The target is a YwqK family toxin-antitoxin system antitoxin from Porphyromonas.

Target sequence: MCLISFGEDRPSPTGVYESRYPDGTLRERCAYKDYKWEGLFERWHPNGQLSERCFYRGGLLDGLSEWWLDNGQISIRRTYKRGKLDGLYEEWYDNGQLKFRVECRCGRPHGLFQEWYDTGELKSSVMCNNGEIEKQWRQ

Starting nanobody, numbered sequentially along the chain: DVQLVESGGGLVQPGGSLRLSCAASESTFSLHAMAWYRQGPGEQRELVAVILSDGSTMYADSVKGRFTISRDNAKNMVYLLMSNLRPEDTAVYYCNRVSSGPWGQGTQVTVSS

Modelled complex:
């Protein structure tokens, strides 16, 4: 989202808009078309590393949305279609290991849901059916 | 410094209801998936419910239809509304980011017959 804190109601007809930290380094870049977010939205940490990248179409998230820590490590990744989760939703531990992954479809968790310990060891792997986590019986 | 404070537990009879609350630190709460876990006497901590950043939810089979997780990102709050409680729901309930520690003190829910 654009750091200027005005959202899609901001009077920004069409164009690319930027904001900067007090020292002049780039803080945020967002694109509008006809008063709606359209295309790439990016945000940076004060140290110049990318902190956020999202794609919009017609004011709605569409494509990847990613967040990074200030050391360049991926923290969160989500896949959207027309403003709804559709594809993978992933989060990582601060040490770079994958924390969990859940498949989503039409804005709902549906498919594989996996969790790991911060050591990288698998903690659980279960199926989710439209928001219901299915238990697996083990012999 | 992230801290989680659970509240709302108590003693209830079977069939009763409780609403648990979790206050999280201000940081990146709205970006992360949040969850309720529970740990019964002598048991391992188990996942109860998950709420993703967009409000989508997942529930353990044992609580589906009886529990509802919700969040208020503006207030950095997560809630668990528990209905039709059963003795097997007796546990200390914890709120946290999915798969994460450290854990708060939790809040005790006791369902006694």
């Amino acid at each position: 989202m654009c750091l200027i804190s005005f959202g899609e109601d901001r009077p920004s007809p069409t164009g690319v808009y930027e904001s900067r930290y007090p020292d002049g380094t780039l803080r945020e870049r967002c694109a509008y078309k006809d008063y709606k977010w359209e295309g790439l939205f990016e945000r940076w940490h004060p140290n110049g590393q990318l902190s956020e990248r999202c794609f919009y179409r017609g004011g709605l998230l569409d494509g990847l949305s990613e967040w990074w820590l200030d050391n360049g490590q991926i923290s969160i990744r989500r896949t959207y279609k027309r403003g709804k989760l559709d594809g993978l939703y992933e989060e990582w531990y601060d040490n770079g290991q994958l924390k969990f992954r859940v498949e989503c479809r039409c804005g709902r968790p549906h498919g594989l849901f996996q969790e790991w310990y911060d050591t990288g060891e698998l903690k659980s792997s279960v199926m989710c059916n439209n928001g219901e986590i299915e238990k697996q019986w083990r012999q | 410094d992230v801290q989680l404070v659970e509240s709302g537990g108590g003693l209830v009879q079977p069939g009763g209801s409780l609403r648990l609350s979790c206050a999280a630190s201000e940081s990146t709460f709205s970006l992360h998936a949040m969850a309720w876990y529970r740990q019964g006497p002598g048991e391992q901590r188990e996942l109860v419910a998950v709420i993703l950043s967009d409000g989508s939810t997942m529930y353990a089979d044992s609580v589906k239809g009886r529990f509802t997780i919700s969040r208020d990102n503006a207030k950095n709050m997560v809630y668990l509304l528990m209905s039709n409680l059963r003795p097997e729901d007796t546990a200390v309930y914890y709120c946290n980011r999915v798969s994460s520690g450290p854990w708060g003190q939790g809040t005790q829910v006791t369902v006694s017959s």

All structures and binding changes described here are computational predictions, not experimental observations.

According to the structural model, changing the binder's serine 53 to valine, threonine 57 to serine and serine 99 to lysine greatly decreases binding. In the starting design, Ser53 hydrogen-bonds to the target's Arg78 and Tyr89, Ser99 bonds to its Tyr93 and Glu115, and Thr57 only grazes the surface. Valine lacks serine's hydroxyl, but the mutant has no reliable pose and the cause cannot be isolated. The starting design remains the incumbent, the best so far.

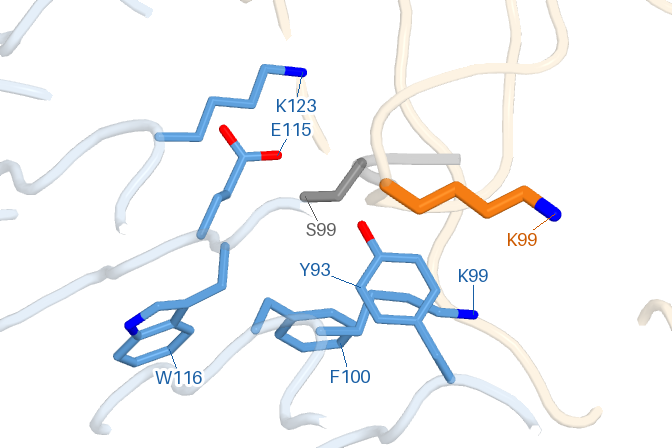
Binder serine 99 to lysine near target Tyr93, Lys99 and Glu115, with the old side chain gray, the new one orange and target residues blue. Only one of the repeated predictions is pictured each time, with dashes for its possible hydrogen bonds; the text follows the consensus of the predictions, so the two can differ.

A single change is made to the binder: methionine 58 to leucine. The predicted outcome is a decline in binding. Met58, in CDR2, lies against the target's Val102, Pro109, Phe113, Cys128, Gly131 and Ile133. Leucine keeps most of these and gains Glu132, but loses Val102, while binder Ser56 loses its packing on Pro109. Methionine's longer, flexible chain probably fits this hydrophobic patch better.

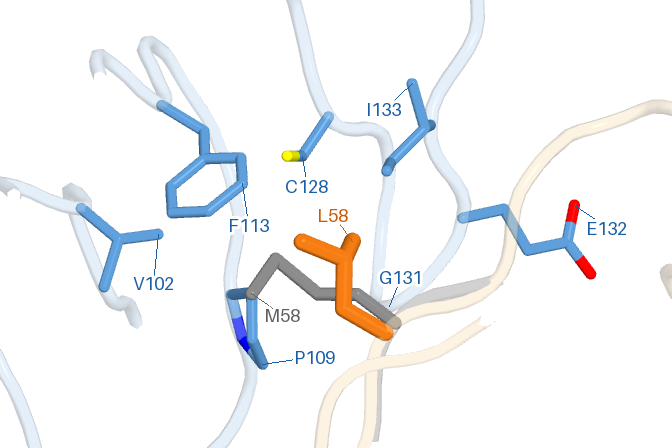
Methionine 58 to leucine, with target Val102, Pro109, Phe113 and Ile133.

With leucine 52 changed to proline and serine 53 to glutamine, predicted binding comes out far weaker than the incumbent's. Both original residues engage the target's Tyr89, one by packing and one by hydrogen bonding. Proline may distort CDR2, or glutamine may be too long; the model settles on no arrangement that could tell us.

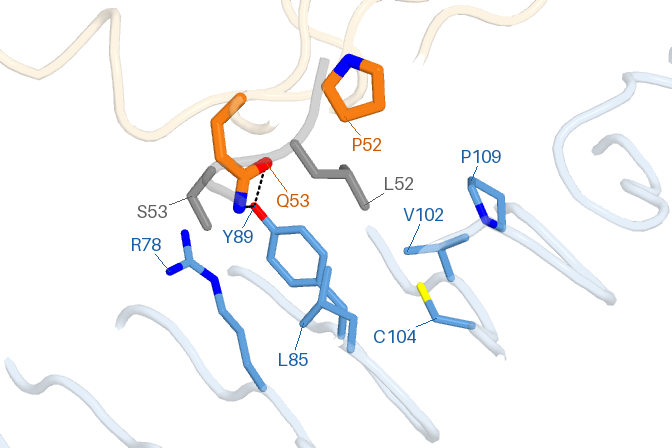
Leucine 52 to proline and serine 53 to glutamine, with target Arg78 and Tyr89.

It would seem that methionine 58 to asparagine leaves predicted affinity far lower. No dependable pose remains. A short polar amide is presumably a poor partner for the target's Val102, Phe113 and Ile133. Together with the leucine mutant, this suggests that the position needs both hydrophobicity and reach.

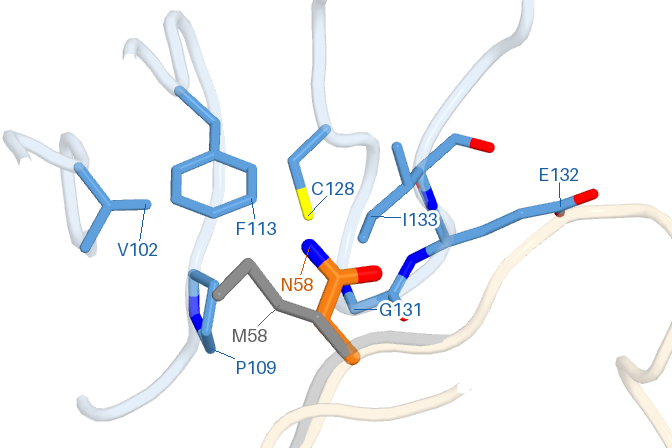
Methionine 58 to asparagine, overlaid on the incumbent's pose near target Val102, Phe113 and Ile133.

In the model, leucine 52 to phenylalanine with serine 56 to glutamate sharply decreases binding. Leu52 rests on the target's Tyr89, while Ser56 bonds to the backbone of its Gly107 and touches Pro109. Both replacements add bulk and one adds charge, so crowding is plausible, though the mutant's placement is too uncertain to show it.

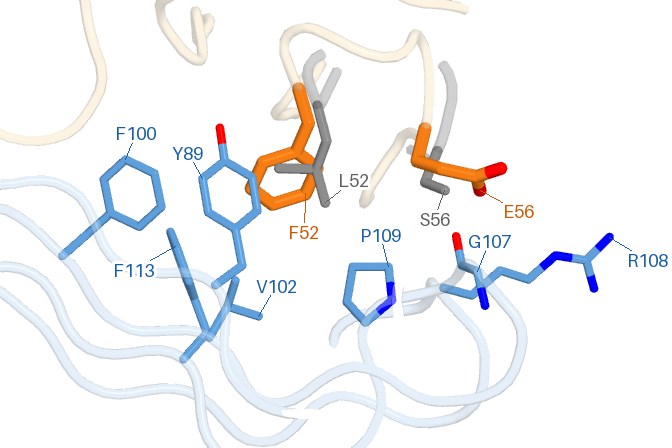
Leucine 52 to phenylalanine and serine 56 to glutamate, with target Tyr89, Gly107 and Pro109.

Two changes are made in CDR1: serine 30 to glycine and leucine 31 to arginine. The computed outcome is an improvement in binding. Position 30 has no steady contact before or after. Leu31 packs on the target's Trp67, whereas arginine lies against both Trp67 and Ile76. That wider contact may outweigh a lost backbone hydrogen bond to target Arg78 and the nearby like charge of target Arg43, although glycine could also help by altering the loop. This mutant becomes the incumbent.

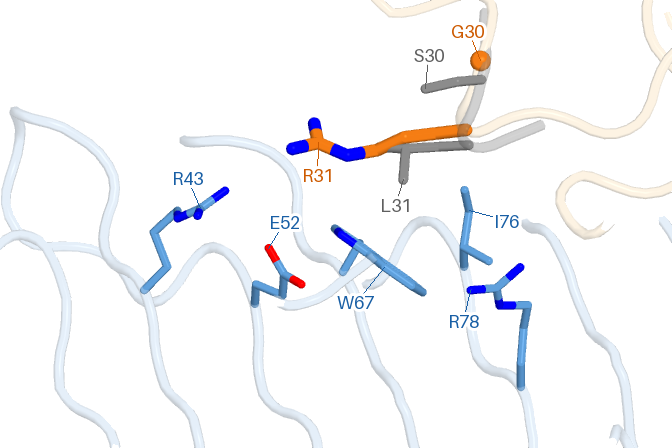
Leucine 31 to arginine and serine 30 to glycine, with target Arg43, Trp67, Ile76 and Arg78.

With alanine 33 changed to valine, modelled binding comes out much weaker than the incumbent's. Ala33 bonds through its backbone to the target's Glu91 and packs on Phe100. Valine adds just two methyl groups, yet a credible pose is lost, suggesting very little spare room.

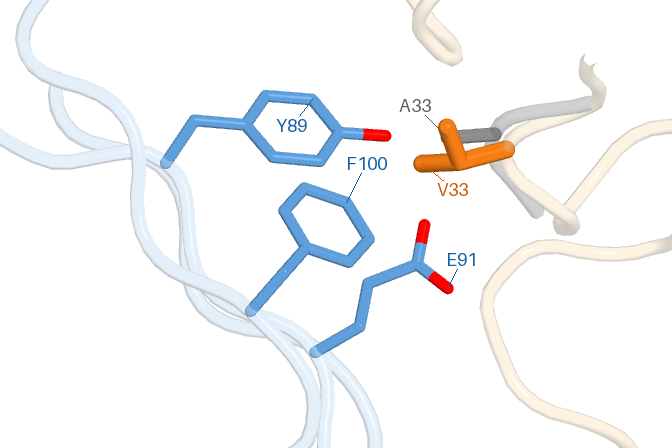
Alanine 33 to valine, overlaid on the incumbent's pose near target Tyr89, Glu91 and Phe100.

Histidine 32 to tyrosine, serine 53 to glycine and serine 99 to lysine together appear to leave predicted affinity higher. Tyr32 trades histidine's hydrogen bond to target Glu91 for packing on Ile76 and Glu91. Gly53 gives up serine's side-chain bonds but keeps a backbone bond to Tyr89. The new lysine packs on target Tyr93 in place of serine's hydrogen bonds.

Elsewhere, binder Arg31 gains a backbone bond to target Arg78, while binder Ser56 and Ser100 lose hydrogen bonds. Added packing may compensate for these losses, but no single replacement can be credited. The lysine, also present in the first mutant, is evidently tolerated in this setting. All three are carried into the new incumbent.

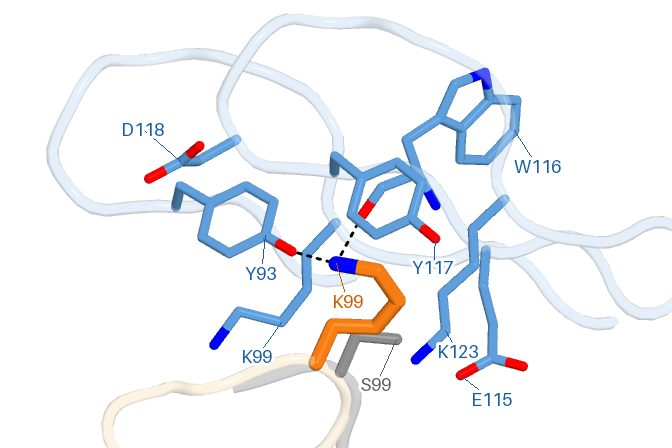
Binder serine 99 to lysine, with target Tyr93, Lys99, Glu115 and Tyr117.

The model predicts that valine 98 to phenylalanine greatly decreases binding. Val98, in CDR3, sits against the target's Phe100. Aromatic rings can stack favorably, but this mutant finds no convincing pose, probably because the ring needs more space than valine occupies.

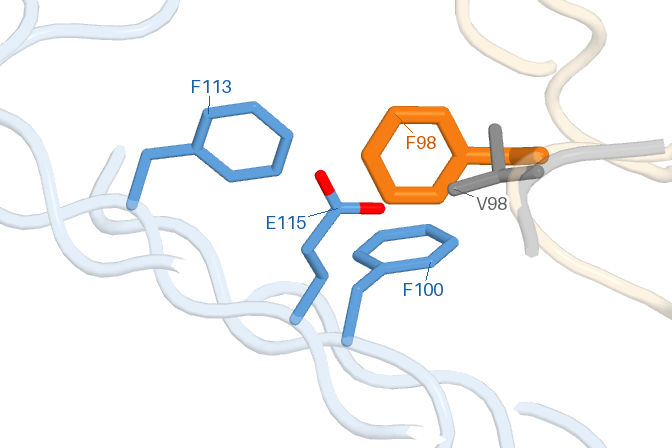
Valine 98 to phenylalanine, with target Phe100, Phe113 and Glu115.

Three changes are made to the binder: tyrosine 32 to lysine, leucine 52 to glutamine and lysine 99 to arginine. The predicted outcome is a steep decline in binding. The original residues all pack on the target: Tyr32 on Ile76 and Glu91, Leu52 on Tyr89 and Phe100, and the lysine on Tyr93. Greater polarity at 32 and 52 may be costly, but without a trustworthy pose this remains conjecture.

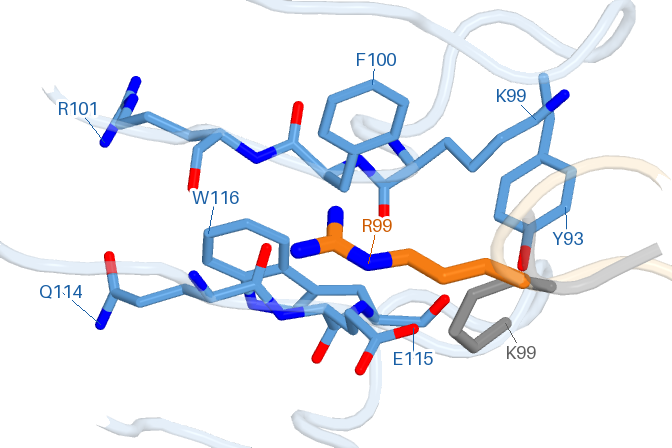
Binder lysine 99 to arginine, overlaid on the incumbent's pose near target Tyr93, Lys99 and Glu115.

With alanine 33 changed to proline, glycine 53 to leucine and tyrosine 59 to phenylalanine, computed binding falls far below the incumbent's. All three positions use backbone hydrogen bonds: 33 to target Glu91, 53 to Tyr89, and 59 to Gly131 and Ile133. Proline has no amide hydrogen to donate, and leucine adds bulk where there was none. Either could explain why the pose becomes uncertain.

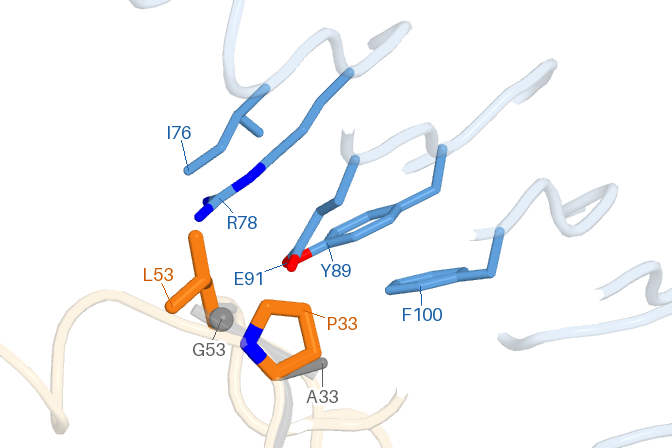
Alanine 33 to proline and glycine 53 to leucine, overlaid on the incumbent's pose near target Tyr89, Glu91 and Phe100.

It would seem that tyrosine 32 to alanine with alanine 33 to glutamate leaves modelled affinity much lower. The first replacement removes the ring that covers target Ile76; the second brings bulk and negative charge toward target Glu91. Both could contribute, and no reliable complex emerges.

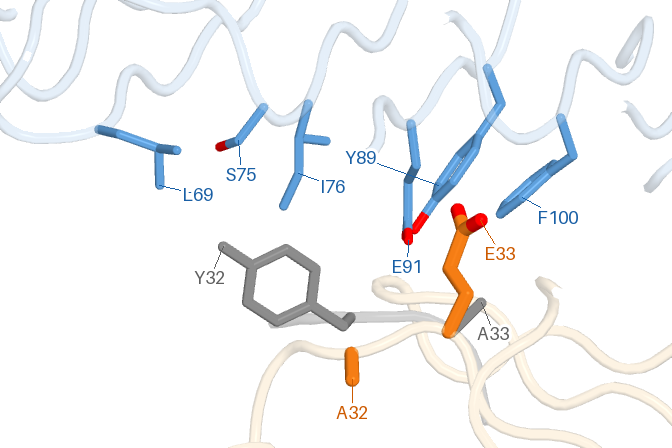
Tyrosine 32 to alanine and alanine 33 to glutamate, overlaid on the incumbent's pose near target Ile76, Glu91 and Phe100.

According to the model, arginine 31 to serine, tyrosine 32 to isoleucine and threonine 57 to glutamate strongly decrease binding. Smaller CDR1 side chains would probably cover less of the target's Trp67 and Ile76, while position 57, previously just brushing Pro109 and Gly131, acquires a charge. The mutant cannot be placed with confidence, and these effects cannot be separated.

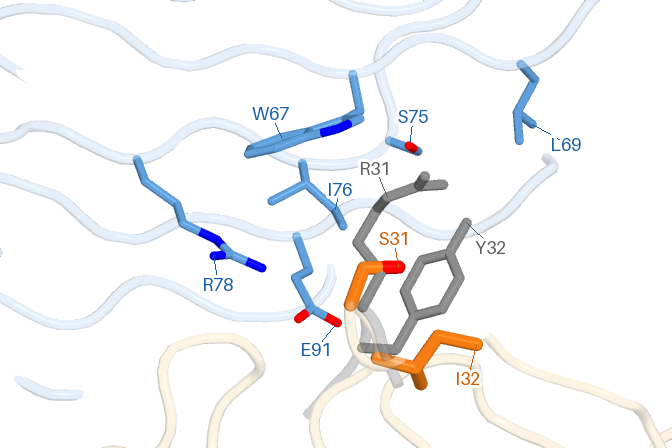
Arginine 31 to serine and tyrosine 32 to isoleucine, overlaid on the incumbent's pose near target Trp67, Ile76 and Glu91.

CDR2 receives three changes: glycine 53 to proline, aspartate 54 to methionine and tyrosine 59 to methionine. The computed outcome is a large decline in binding, with no settled pose. Asp54 touches the target's Leu85, which might seem to suit methionine. Proline, however, constrains a backbone that bonds to target Tyr89, and could mask any benefit.

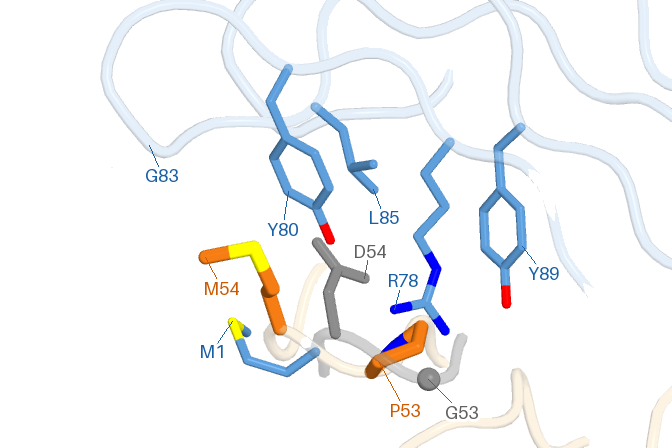
Glycine 53 to proline and aspartate 54 to methionine, with target Arg78, Leu85 and Tyr89.

With arginine 97 changed to glutamine, predicted binding comes out stronger than the incumbent's. Arg97, in CDR3, holds a positive charge close to the target's Lys99. Neutral glutamine hydrogen-bonds to that lysine instead, so a likely repulsion becomes an attraction. Binder Tyr32 also gains contact with target Ser75, although binder Lys64 loses a bond to the backbone of Asn130. This mutant becomes the incumbent.

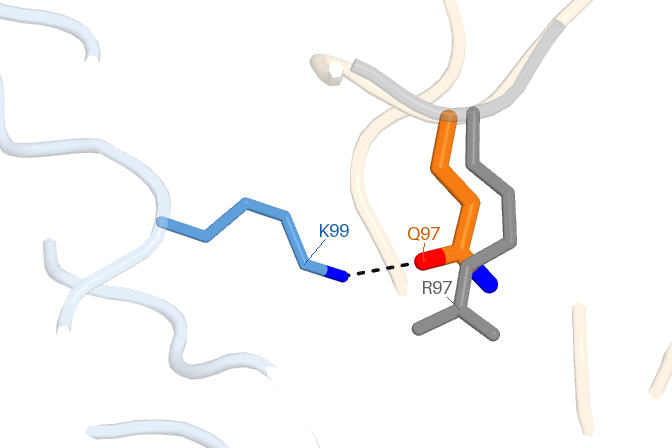
Arginine 97 to glutamine, with target Lys99.

Changing the binder's lysine 99 to glycine appears to leave predicted affinity lower. The lysine packs on the target's Tyr93 and Lys99. Glycine instead makes backbone bonds to Tyr93 and Glu115, and binder Tyr37 gains bonds to target Glu115 and Lys123. In CDR1, however, Arg31 loses target Ile76 and Arg78, and Tyr32 loses Ser75. The binder seems to shift, and its new hydrogen bonds apparently do not repay the lost contacts.

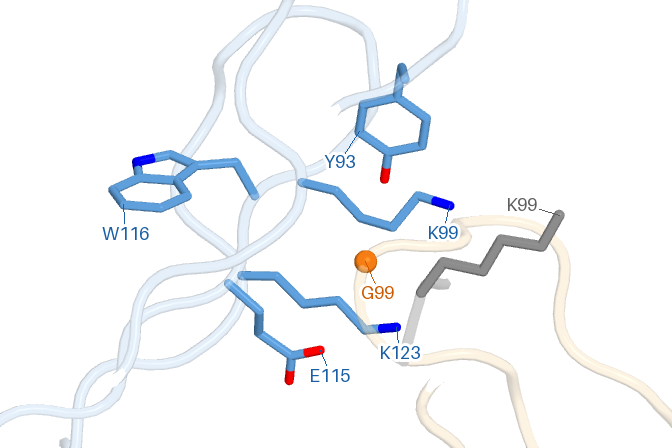
Binder lysine 99 to glycine, with target Tyr93, Lys99, Glu115 and Lys123.

In the structural model, aspartate 54 to leucine, serine 56 to arginine and valine 98 to leucine greatly decrease binding. Asp54 touches target Leu85, Ser56 now only skims the surface, and Val98 fits against target Phe100, Phe113 and Glu115. Crowding at 98 would agree with the phenylalanine mutant, but the pose is unresolved and the other replacements may contribute.

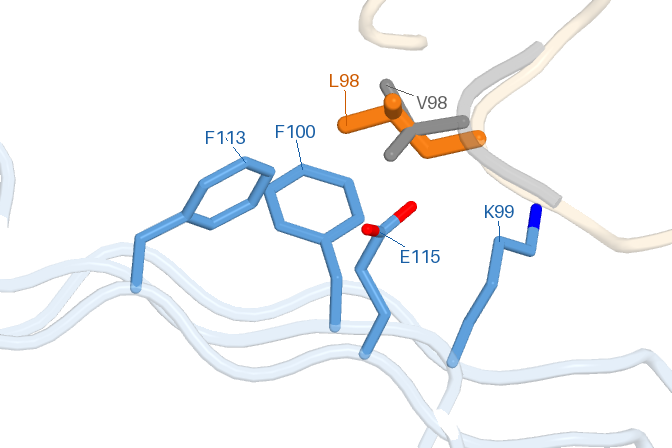
Valine 98 to leucine, overlaid on the incumbent's pose near target Phe100, Phe113 and Glu115.

The best design overall carries Gly30, Arg31, Tyr32, Gly53, Gln97 and Lys99. It is predicted to bind far better than the starting nanobody, with a confidently modelled interface.

Final sequence: DVQLVESGGGLVQPGGSLRLSCAASESTFGRYAMAWYRQGPGEQRELVAVILGDGSTMYADSVKGRFTISRDNAKNMVYLLMSNLRPEDTAVYYCNQVKSGPWGQGTQVTVSS

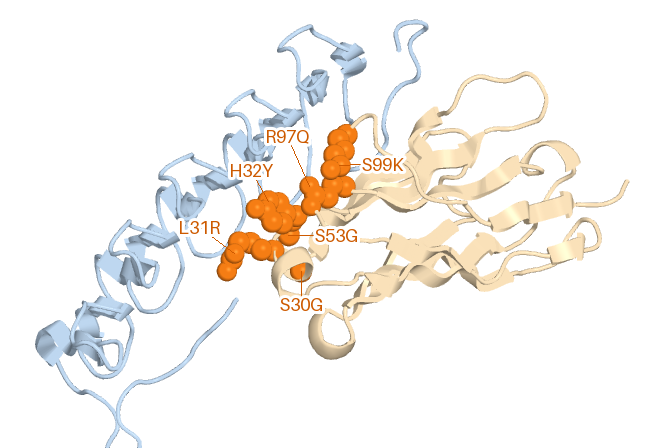
The final complex, with the target pale blue, the binder pale orange and side chains that differ from the start as orange spheres.

The predictions favor a binder that packs closely against the target's strands. Met58 should reach across the hydrophobic patch around target Val102, Phe113 and Ile133, and small Ala33 and Val98 should sit against target Phe100. Position 97 favors a neutral hydrogen-bonding partner for target Lys99, and binder position 99 favors lysine over glycine against target Tyr93.

Less certainly, because the evidence comes from combined replacements, the predictions favor long or aromatic side chains at 31 and 32 over target Trp67 and Ile76, and leucine at 52 with a small residue at 53 beside target Tyr89. Backbone hydrogen bonds from 33, 53 and 59, and the salt bridge from binder Lys64 to target Glu132, complete the modelled fit. The changes to avoid are added bulk at 33 or 98, a shorter or polar residue at 58, positive charge at 97, and probably proline at 33, 52 or 53.